# A nanobody against an archaeal Holliday junction resolvase

The surface this nanobody covers has two parts: a helical face where small and hydrophobic side chains lie among charged ones, and a polar stretch near the N-terminus. Both belong to the Holliday junction resolvase of a Candidatus Pacearchaeota archaeon.

Target sequence: MIIHLGHLPDRDLSPNKRLHHMKLYKAKDAAKELAIAKIREQGRPKQPLDWAHIAITWVAKDKRRRDIDNLMASMKPYLDALVAEGVIADDSADHVTYSLRYERGTQEDTIIEINEEGRG

Starting nanobody: QVQLVESGGGLVQAGGTLKLSCAASGSLSGFSYLAWYRQAPGKQRELVASILSSGYTSYADSVKGRFTISKDNAENTLYLRMNSLKPEDTAVYYCKAIRRRGSGSDVYWGQGTQVTVSS

Computed backbone of the complex, before any changes:
């Protein structure tokens, strides 16, 4: 299963931001809602996966310096959408593993690939 | 800054039909996500239907097969056609829009329109 968000994580979700409480909440809510809609467009498994490997690729079209750990810290609402939509049953450490990649390309994207393979 | 204004609510008998409209003061074609929500008395606001910029539509299970979301980009209007209405559809209906701007999102809500379905 592959989900294309069509953008990089919302910059308001970055741990480096010191947003007002309500602005951060609104940013998280909008991010999760958009992700849920993208998951539904792609299609969901018949049953939530009990275990998954989640490969995340961020594609930037500019030359700005970005840290992968800050990008990953911004992913929480998007990963919460996977649980909320029944793609995975649980996102705790016993149920998921991650691989993270940053690339440059012609169009911004966040690509989330969910696989059952690689369990182990 | 975009304003969203709902209309078309009212009182209808069970089994009836209504068509809600949400007029936008700006272009709808720039929005990545458009939706109808509803809130019944004493309940939390819930998602009813959504439409992505791609044209993909999604519905709550409780309205699937009865309600249809659509948009008209030329008229900058989002629609909800509601068929086979039930008393449990009674609620204030809100439109919502999300626009991606750079690396952030702008969220807009309408003020709501009342739908009342009598048994």
């Amino acid at each position: 299963m592959i989900i294309h968000l069509g953008h990089l994580p919302d910059r308001d979700l970055s741990p480096n931001k010191r947003l007002h409480h309500m602005k951060l909440y609104k940013a998280k809510d909008a991010a999760k809602e958009l992700a849920i809609a993208k998951i539904r467009e792609q299609g969901r498994p018949k049953q939530p996966l009990d275990w998954a490997h989640i490969a995340i690729t961020w594609v930037a079209k500019d030359k700005r310096r970005r840290d992968i750990d800050n990008l990953m810290a911004s992913m929480k609402p998007y990963l919460d959408a996977l649980v909320a939509e029944g793609v995975i049953a649980d996102d705790s450490a016993d149920h998921v593993t991650y691989s993270l990649r940053y690339e440059r390309g012609t169009q911004e994207d966040t690509i989330i690939e969910i696989n059952e393979e690689g369990r182990g | 800054q975009v304003q969203l204004v709902e209309s078309g609510g009212g009182l209808v008998q069970a089994g009836g039909t209504l068509k809600l409209s949400c007029a936008a003061s700006g272009s709808l074609s720039g929005f990545s996500y458009l939706a109808w929500y509803r809130q019944a008395p004493g309940k939390q606001r819930e998602l009813v239907a959504s439409i992505l910029s791609s044209g993909y539509t999604s519905y709550a299970d409780s309205v699937k097969g009865r309600f249809t979301i659509s948009k008209d980009n030329a008229e900058n209007t989002l629609y909800l056609r509601m068929n086979s209405l039930k008393p449990e559809d009674t609620a204030v209906y809100y439109c919502k829009a999300i626009r991606r701007r750079g690396s952030g999102s702008d969220v807009y809500w309408g003020q709501g329109t009342q739908v009342t379905v009598s048994s």

All structures and binding changes here are computed, not measured. Numbering runs sequentially along each chain, without an antibody scheme. Substitutions are always in the nanobody, and each design is built on and compared with the incumbent, the best so far, which stays unless a replacement is stated.

## The CDR loops on the two surfaces

Problem: What happens with Ser54 to Gln, Tyr56 to Phe and Arg100 to Leu?

Solution: The design is expected to be a much weaker binder. It has no reliable pose, so the cause is unclear. In the incumbent, CDR2's Ser54 and Tyr56 hydrogen-bond to target Glu41 and the Arg40 backbone respectively, while CDR3's Arg100 rests on target His7.

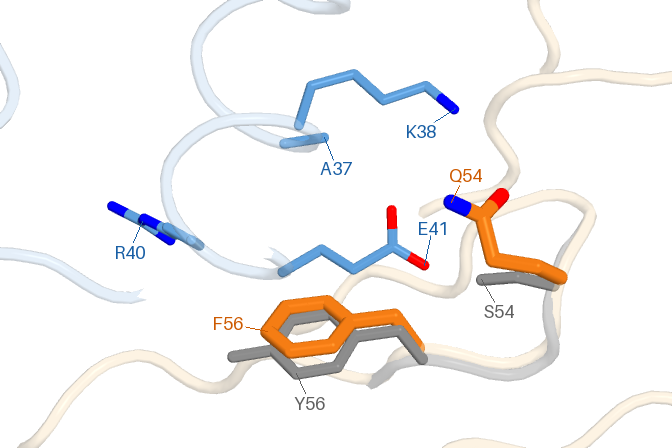
Tyr56 to Phe and Ser54 to Gln, overlaid on the earlier pose near Arg40 and Glu41, with old side chains gray, new ones orange and target residues blue. In every panel, a dashed line is a polar contact in that particular model; some don't hold up in repeat predictions, and the text doesn't count them.

Problem: How does CDR3 fare with Arg100 to Phe, Ser103 to Gly and Gly104 to Leu?

Solution: It outperforms by a wide margin in silico, and this design becomes the incumbent. Phe100 packs against target Asp10 as well as His7, and Leu104 covers target Arg11 and Asp12, where glycine offered no side chain. Gly103 keeps the backbone hydrogen bond to target Arg11, Gly102 adds another, and Ser105 now bonds to target Asp10. This closer fit plausibly outweighs some lost helix packing, though no single substitution can be credited.

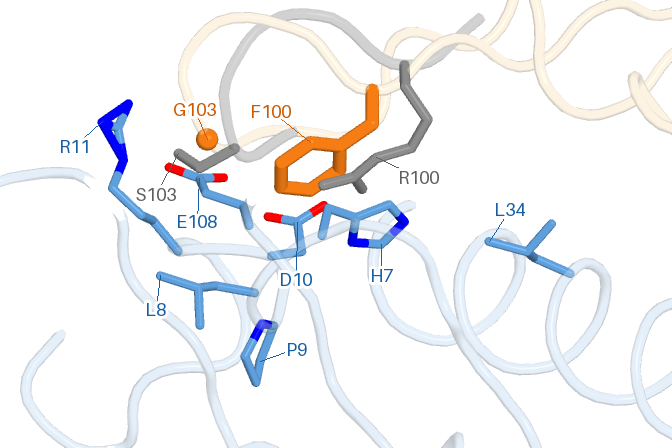
Arg100 to Phe and Ser103 to Gly near target His7, Asp10 and Arg11.

Problem: What follows from Tyr56 to Arg and Leu104 to Phe?

Solution: The pair is predicted to be very damaging. Arg56 touches target Glu41 but loses tyrosine's hold on target Arg40, perhaps through charge repulsion. Phe104 keeps leucine's partners, yet the pose shifts and CDR1's Tyr33 loses its hydrogen bond to target Glu33.

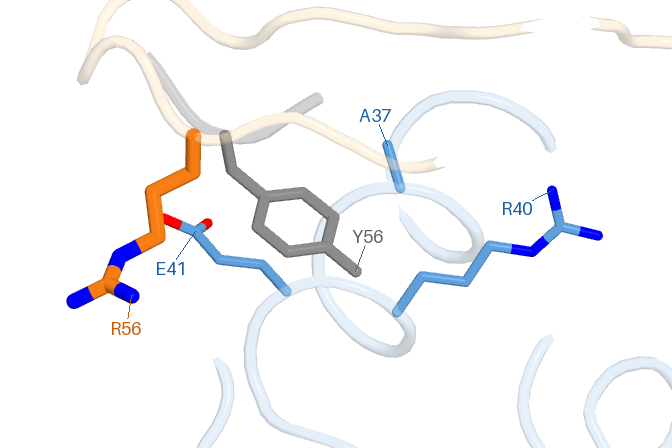
Tyr56 to Arg beside target Arg40 and Glu41.

Problem: What about Ser32 to Asp, Leu52 to Glu and Gly103 to Pro?

Solution: A far weaker binder is expected, and no dependable pose emerges. Ser32 only grazed target Leu34, but Leu52 lay against target Ala37, Lys38 and Glu41, where an acid might be repelled by the glutamate. Proline could also distort the backbone that bonds to target Arg11.

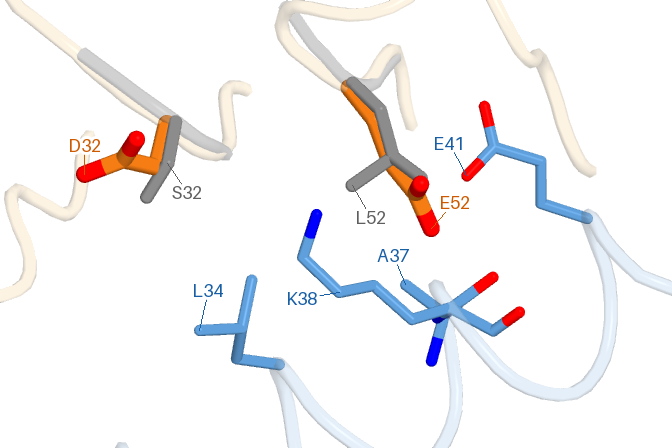
Leu52 to Glu and Ser32 to Asp, overlaid on the earlier pose near target Leu34, Ala37 and Glu41.

Problem: What do Phe100 to Ile and Gly102 to Asn do?

Solution: Together they are predicted to be advantageous, and both pass into the new incumbent. Ile100 keeps target His7 but gives up Asp10, and Asn102 preserves the backbone bond to target Arg11. The nanobody's Tyr33 and Ile98 regain packing on target Leu34, suggesting that the loop now lets both surfaces fit at once.

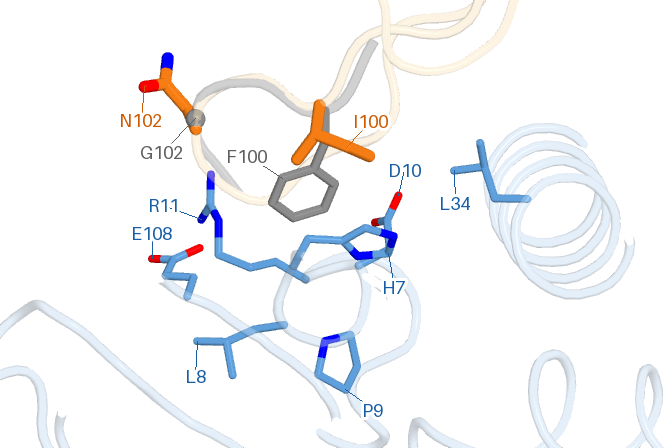
Phe100 to Ile and Gly102 to Asn near target His7, Arg11 and Leu34.

## Around the acidic side chains

Problem: How do Ser54 to Tyr and Ser105 to Lys fare?

Solution: They underperform badly in silico, leaving no trustworthy pose. The serines hydrogen-bonded to target Glu41 and Asp10 respectively. Longer side chains may not fit where a short hydroxyl meets a carboxylate, even with lysine's complementary charge.

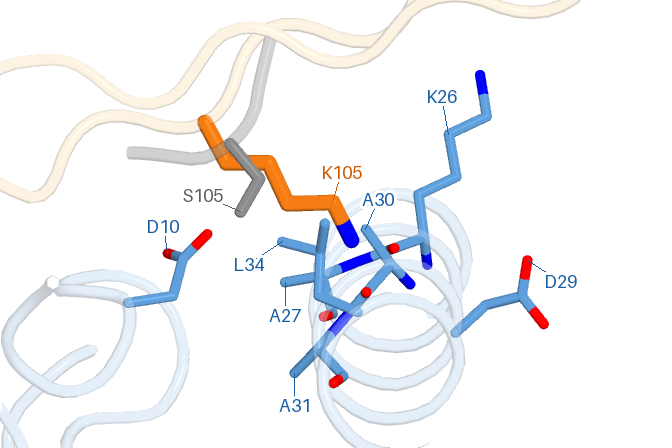
Ser105 to Lys, overlaid on the earlier pose near target Asp10, Lys26 and Ala30.

Problem: What results from Tyr33 to Phe, Leu52 to Thr and Ser54 to Phe?

Solution: The design is expected to be a much weaker binder. Phe33 retains the helix packing but lacks the hydroxyl that bonded to target Glu33. Thr52 takes over hydrogen bonding to target Glu41, which Phe54 merely brushes, but loses leucine's packing there and on target Ala37. The new bond apparently cannot repay these losses.

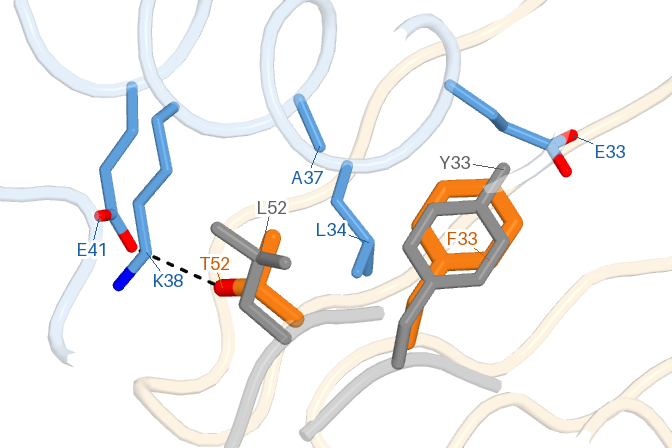
Tyr33 to Phe and Leu52 to Thr facing target Glu33, Ala37 and Glu41.

Problem: And Tyr33 to Trp, Ser58 to Thr and Ser105 to Val?

Solution: These are predicted to be highly damaging. Trp33 still packs on target Glu33 but loses the hydrogen bond, along with contact to target Leu34 and Ala37. Thr58 hardly reaches target Arg40, and Val105 touches target Asp10 without bonding. Losing hydrogen bonds at three sites probably adds up.

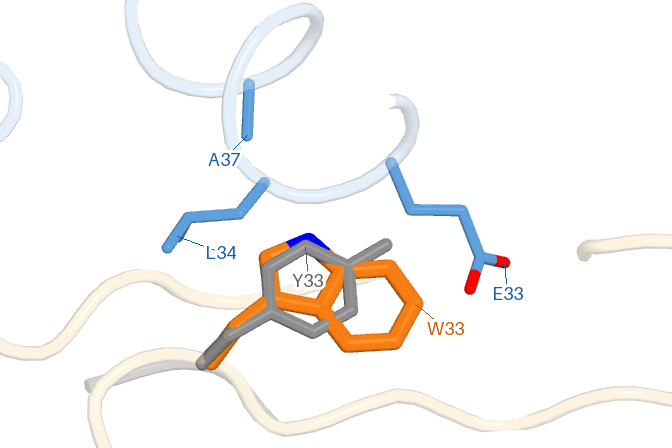
Tyr33 to Trp beside target Glu33, Leu34 and Ala37.

## The helix and the CDR3 turn

Problem: What comes of Tyr56 to Leu, Ser58 to Gly and Gly103 to Pro?

Solution: The design falls far behind in silico and cannot be placed confidently. Both side chains that hydrogen-bonded to target Arg40 are gone, and proline may again strain the turn beside target Arg11.

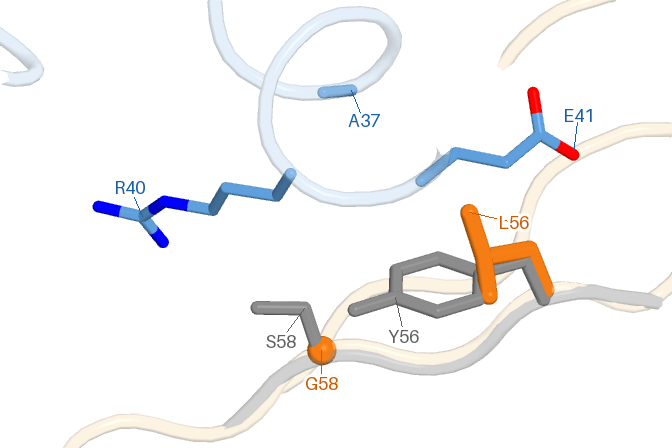
Tyr56 to Leu and Ser58 to Gly, overlaid on the earlier pose near target Arg40 and Glu41.

Problem: What is the effect of Leu52 to Met, Ser54 to Asp and Val107 to Met?

Solution: A weaker binder is expected. Asp54 replaces a hydrogen bond to target Glu41 with a nearby like charge, a likely penalty, and Ser58 loses its bond to target Arg40. Met52 trades target Glu41 for Lys38 and Met107 reaches target Lys26, without making up the difference.

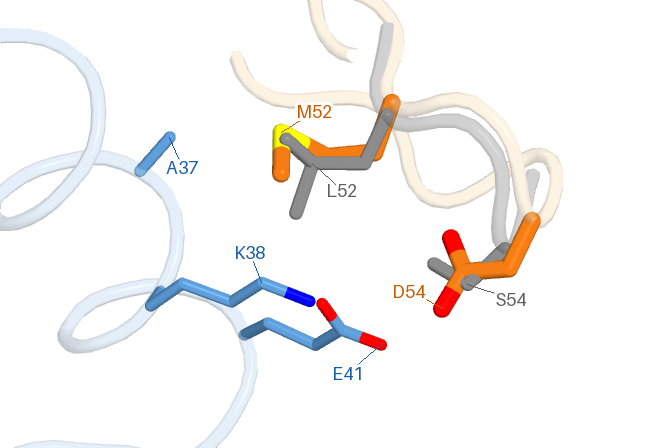
Leu52 to Met and Ser54 to Asp near target Ala37, Lys38 and Glu41.

Problem: What if the substitutions are Asn102 to Gly and Gly103 to Ser?

Solution: The change is predicted to be severely damaging, with no credible pose. Both positions bonded to target Arg11 through the backbone. The starting design had this same Gly-Ser pair, so its effect probably depends on the surrounding loop.

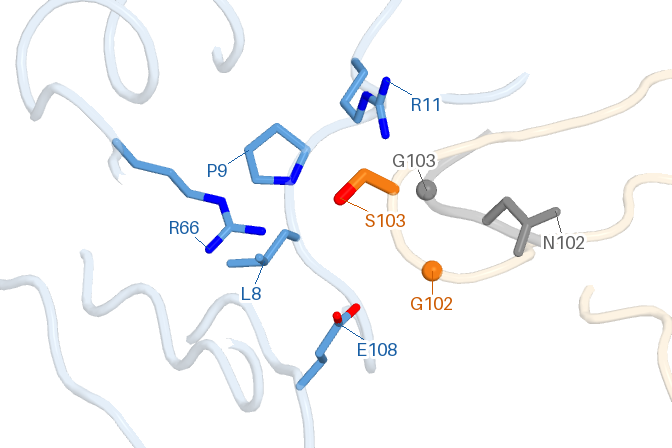
Gly103 to Ser and Asn102 to Gly near target Pro9 and Arg11.

Problem: How do Ser58 to Met, Lys96 to Arg and Val107 to Met compare?

Solution: They underperform in silico. Arg96 keeps the salt bridges to target Asp29 and Glu33 but loses lysine's packing on the latter. Met58 touches target Arg40 without serine's hydrogen bond, and Met107 adds packing on target Lys26 and Ala30. These contacts do not single out a cause.

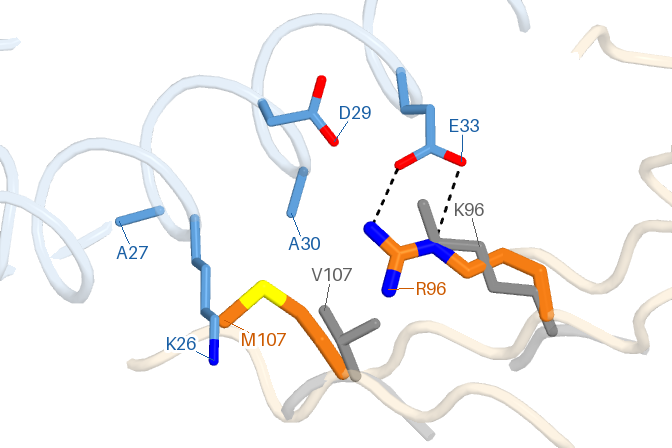
Lys96 to Arg and Val107 to Met near target Lys26, Asp29 and Glu33.

## The two ends of the interface

Problem: What happens with Tyr56 to Ile and Leu104 to Phe?

Solution: The design is expected to bind much more weakly. Phe104 still covers target Arg11 and Asp12, whereas Ile56 keeps only target Glu41. Losing Arg40 is the visible change, though the bulkier residue at 104 may contribute.

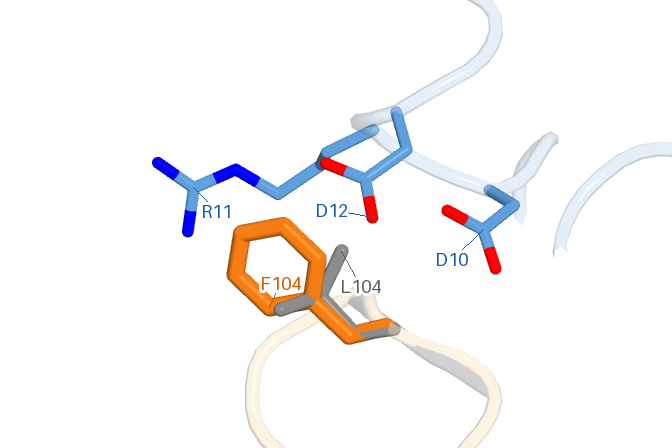
Leu104 to Phe beside target Asp10, Arg11 and Asp12.

Problem: What about Tyr56 to Phe and Ser58 to Thr?

Solution: The pair is predicted to be tolerated, about level with the incumbent, which stays. Both hydrogen bonds to target Arg40 disappear, but Phe56 still packs on target Arg40 and Glu41, and Thr58 rests on that arginine. The ring at 56 therefore seems to matter more than its hydroxyl.

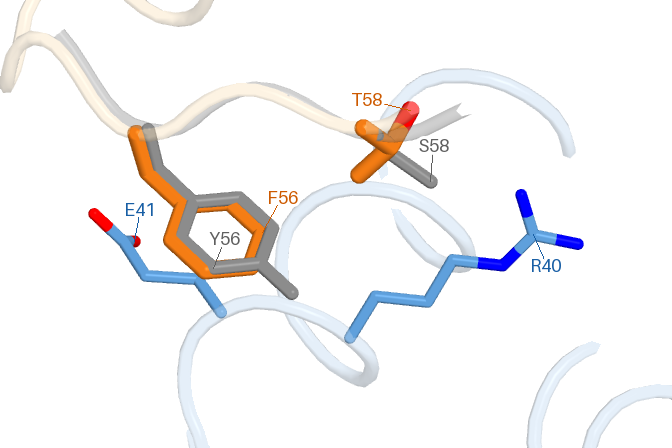
Tyr56 to Phe and Ser58 to Thr beside target Arg40 and Glu41.

Problem: What follows from Ile100 to Leu, Gly103 to Ser and Leu104 to Gly?

Solution: In silico, the design underperforms heavily. Leu100 keeps target His7 and adds Leu34, but the pose moves, both backbone bonds to target Arg11 vanish, and Gly104 cannot supply leucine's packing. The turn appears to have lost its grip.

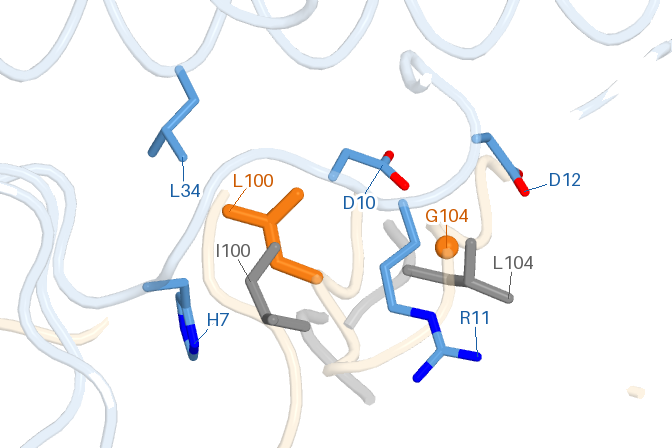
Ile100 to Leu and Leu104 to Gly near target His7, Arg11 and Asp12.

## CDR1, CDR2 and CDR3 together

Problem: How do Tyr33 to His, Gly103 to Tyr and Leu104 to Gly fare?

Solution: A much weaker binder is expected, with its pose unresolved. Histidine may be too short to reproduce tyrosine's bond to target Glu33, while the turn at target Arg11 gains bulk at 103 and loses its packing side chain at 104.

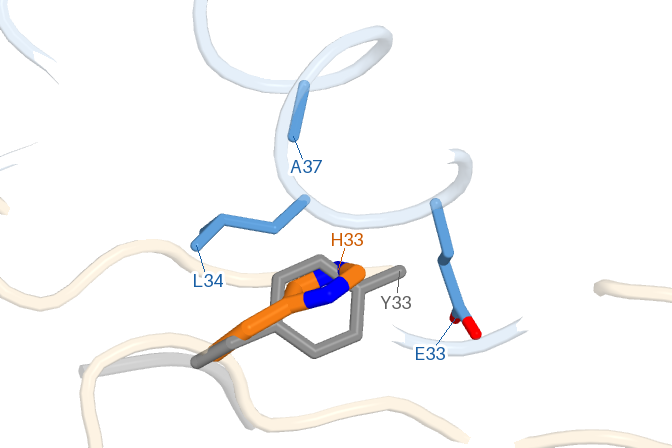
Tyr33 to His, overlaid on the earlier pose near target Glu33, Leu34 and Ala37.

Problem: What do Ile98 to Phe, Asn102 to Gly and Ser105 to Ala do?

Solution: They are predicted to be strongly damaging, and the pose is uncertain. A ring may crowd the spot where Ile98 met target Ala30 and Leu34. Glycine could loosen the turn, and alanine lacks the hydroxyl that bonded to target Asp10.

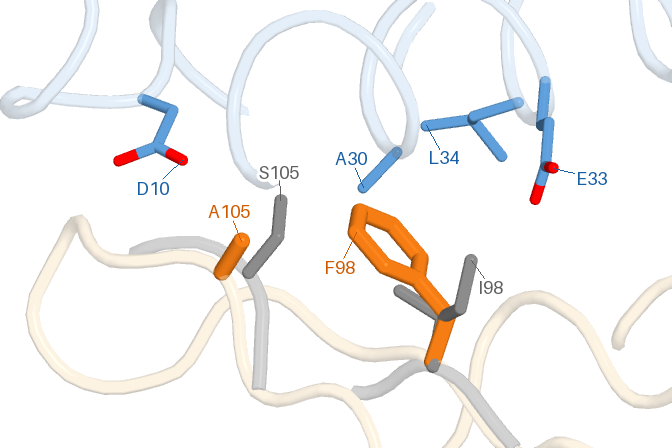
Ile98 to Phe and Ser105 to Ala, overlaid on the earlier pose near target Asp10, Ala30 and Leu34.

Problem: What results from Tyr33 to Phe, Tyr56 to Arg and Leu104 to Phe?

Solution: This design greatly underperforms in silico. Phe33 and Phe104 keep their packing, but the bond to target Glu33 goes and the pose shifts. Arg56 bonds to the backbone of target Glu41 and leaves Arg40, again suggesting that it is a poor stand-in for a ring.

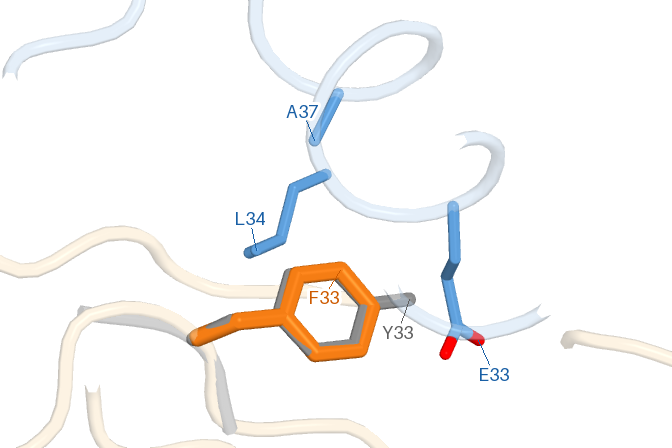
Tyr33 to Phe beside target Glu33, Leu34 and Ala37.

Problem: And Leu52 to Ile, Ser54 to Gly and Ile100 to Leu?

Solution: The set is predicted to be very damaging. Leu100 still meets target His7, but Ile52 loses target Ala37, Gly54 cannot replace the bond to target Glu41, and Tyr33 loses its bond to target Glu33. A looser hold on the helix is the likely explanation.

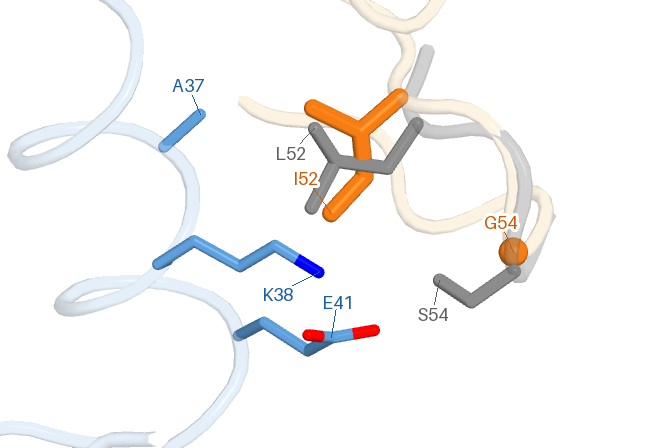
Leu52 to Ile and Ser54 to Gly near target Ala37 and Glu41.

## What the target asks of a binder

The best design carries Arg100 to Ile, Gly102 to Asn, Ser103 to Gly and Gly104 to Leu. It has a confidently modelled interface and is expected to be a much stronger binder than the start.

Final nanobody: QVQLVESGGGLVQAGGTLKLSCAASGSLSGFSYLAWYRQAPGKQRELVASILSSGYTSYADSVKGRFTISKDNAENTLYLRMNSLKPEDTAVYYCKAIRIRNGLSDVYWGQGTQVTVSS

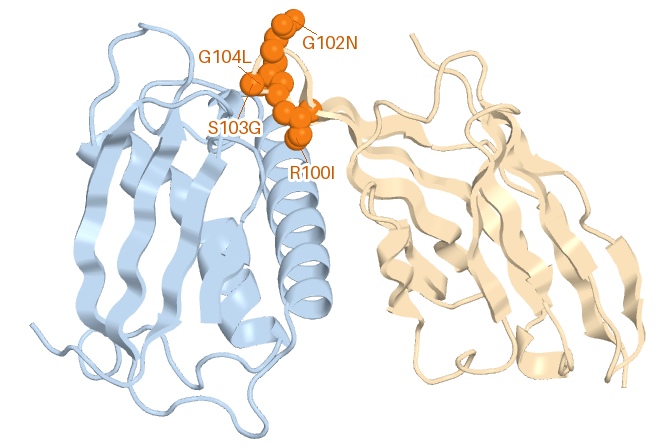
The final complex, with the target pale blue, the binder pale orange and side chains that differ from the start as orange spheres.

On the helix, the predictions favor hydrogen-bond donors and a positive charge facing the acids: Tyr33 and framework Tyr37 at target Glu33, Lys96 bridging target Asp29 and Glu33, and a small Ser54 at target Glu41. Leu52 and Ile98 provide aliphatic packing on target Ala37 and on Ala30 and Leu34 respectively. Target Arg40 suits an aromatic ring at 56, with serine or threonine at 58.

Near the N-terminus, they favor Ile100 against target His7, an Asn102-Gly103 turn bonding through its backbone to target Arg11, Leu104 over target Arg11 and Asp12, and Ser105 bonding to target Asp10.

Because the substitutions came in groups, the warnings are inferences. The predictions argue against acids near target Glu41, a non-aromatic residue at 56, replacing Tyr33, Ser54 or Ser105, and adding a side chain at 103 in the remodelled loop.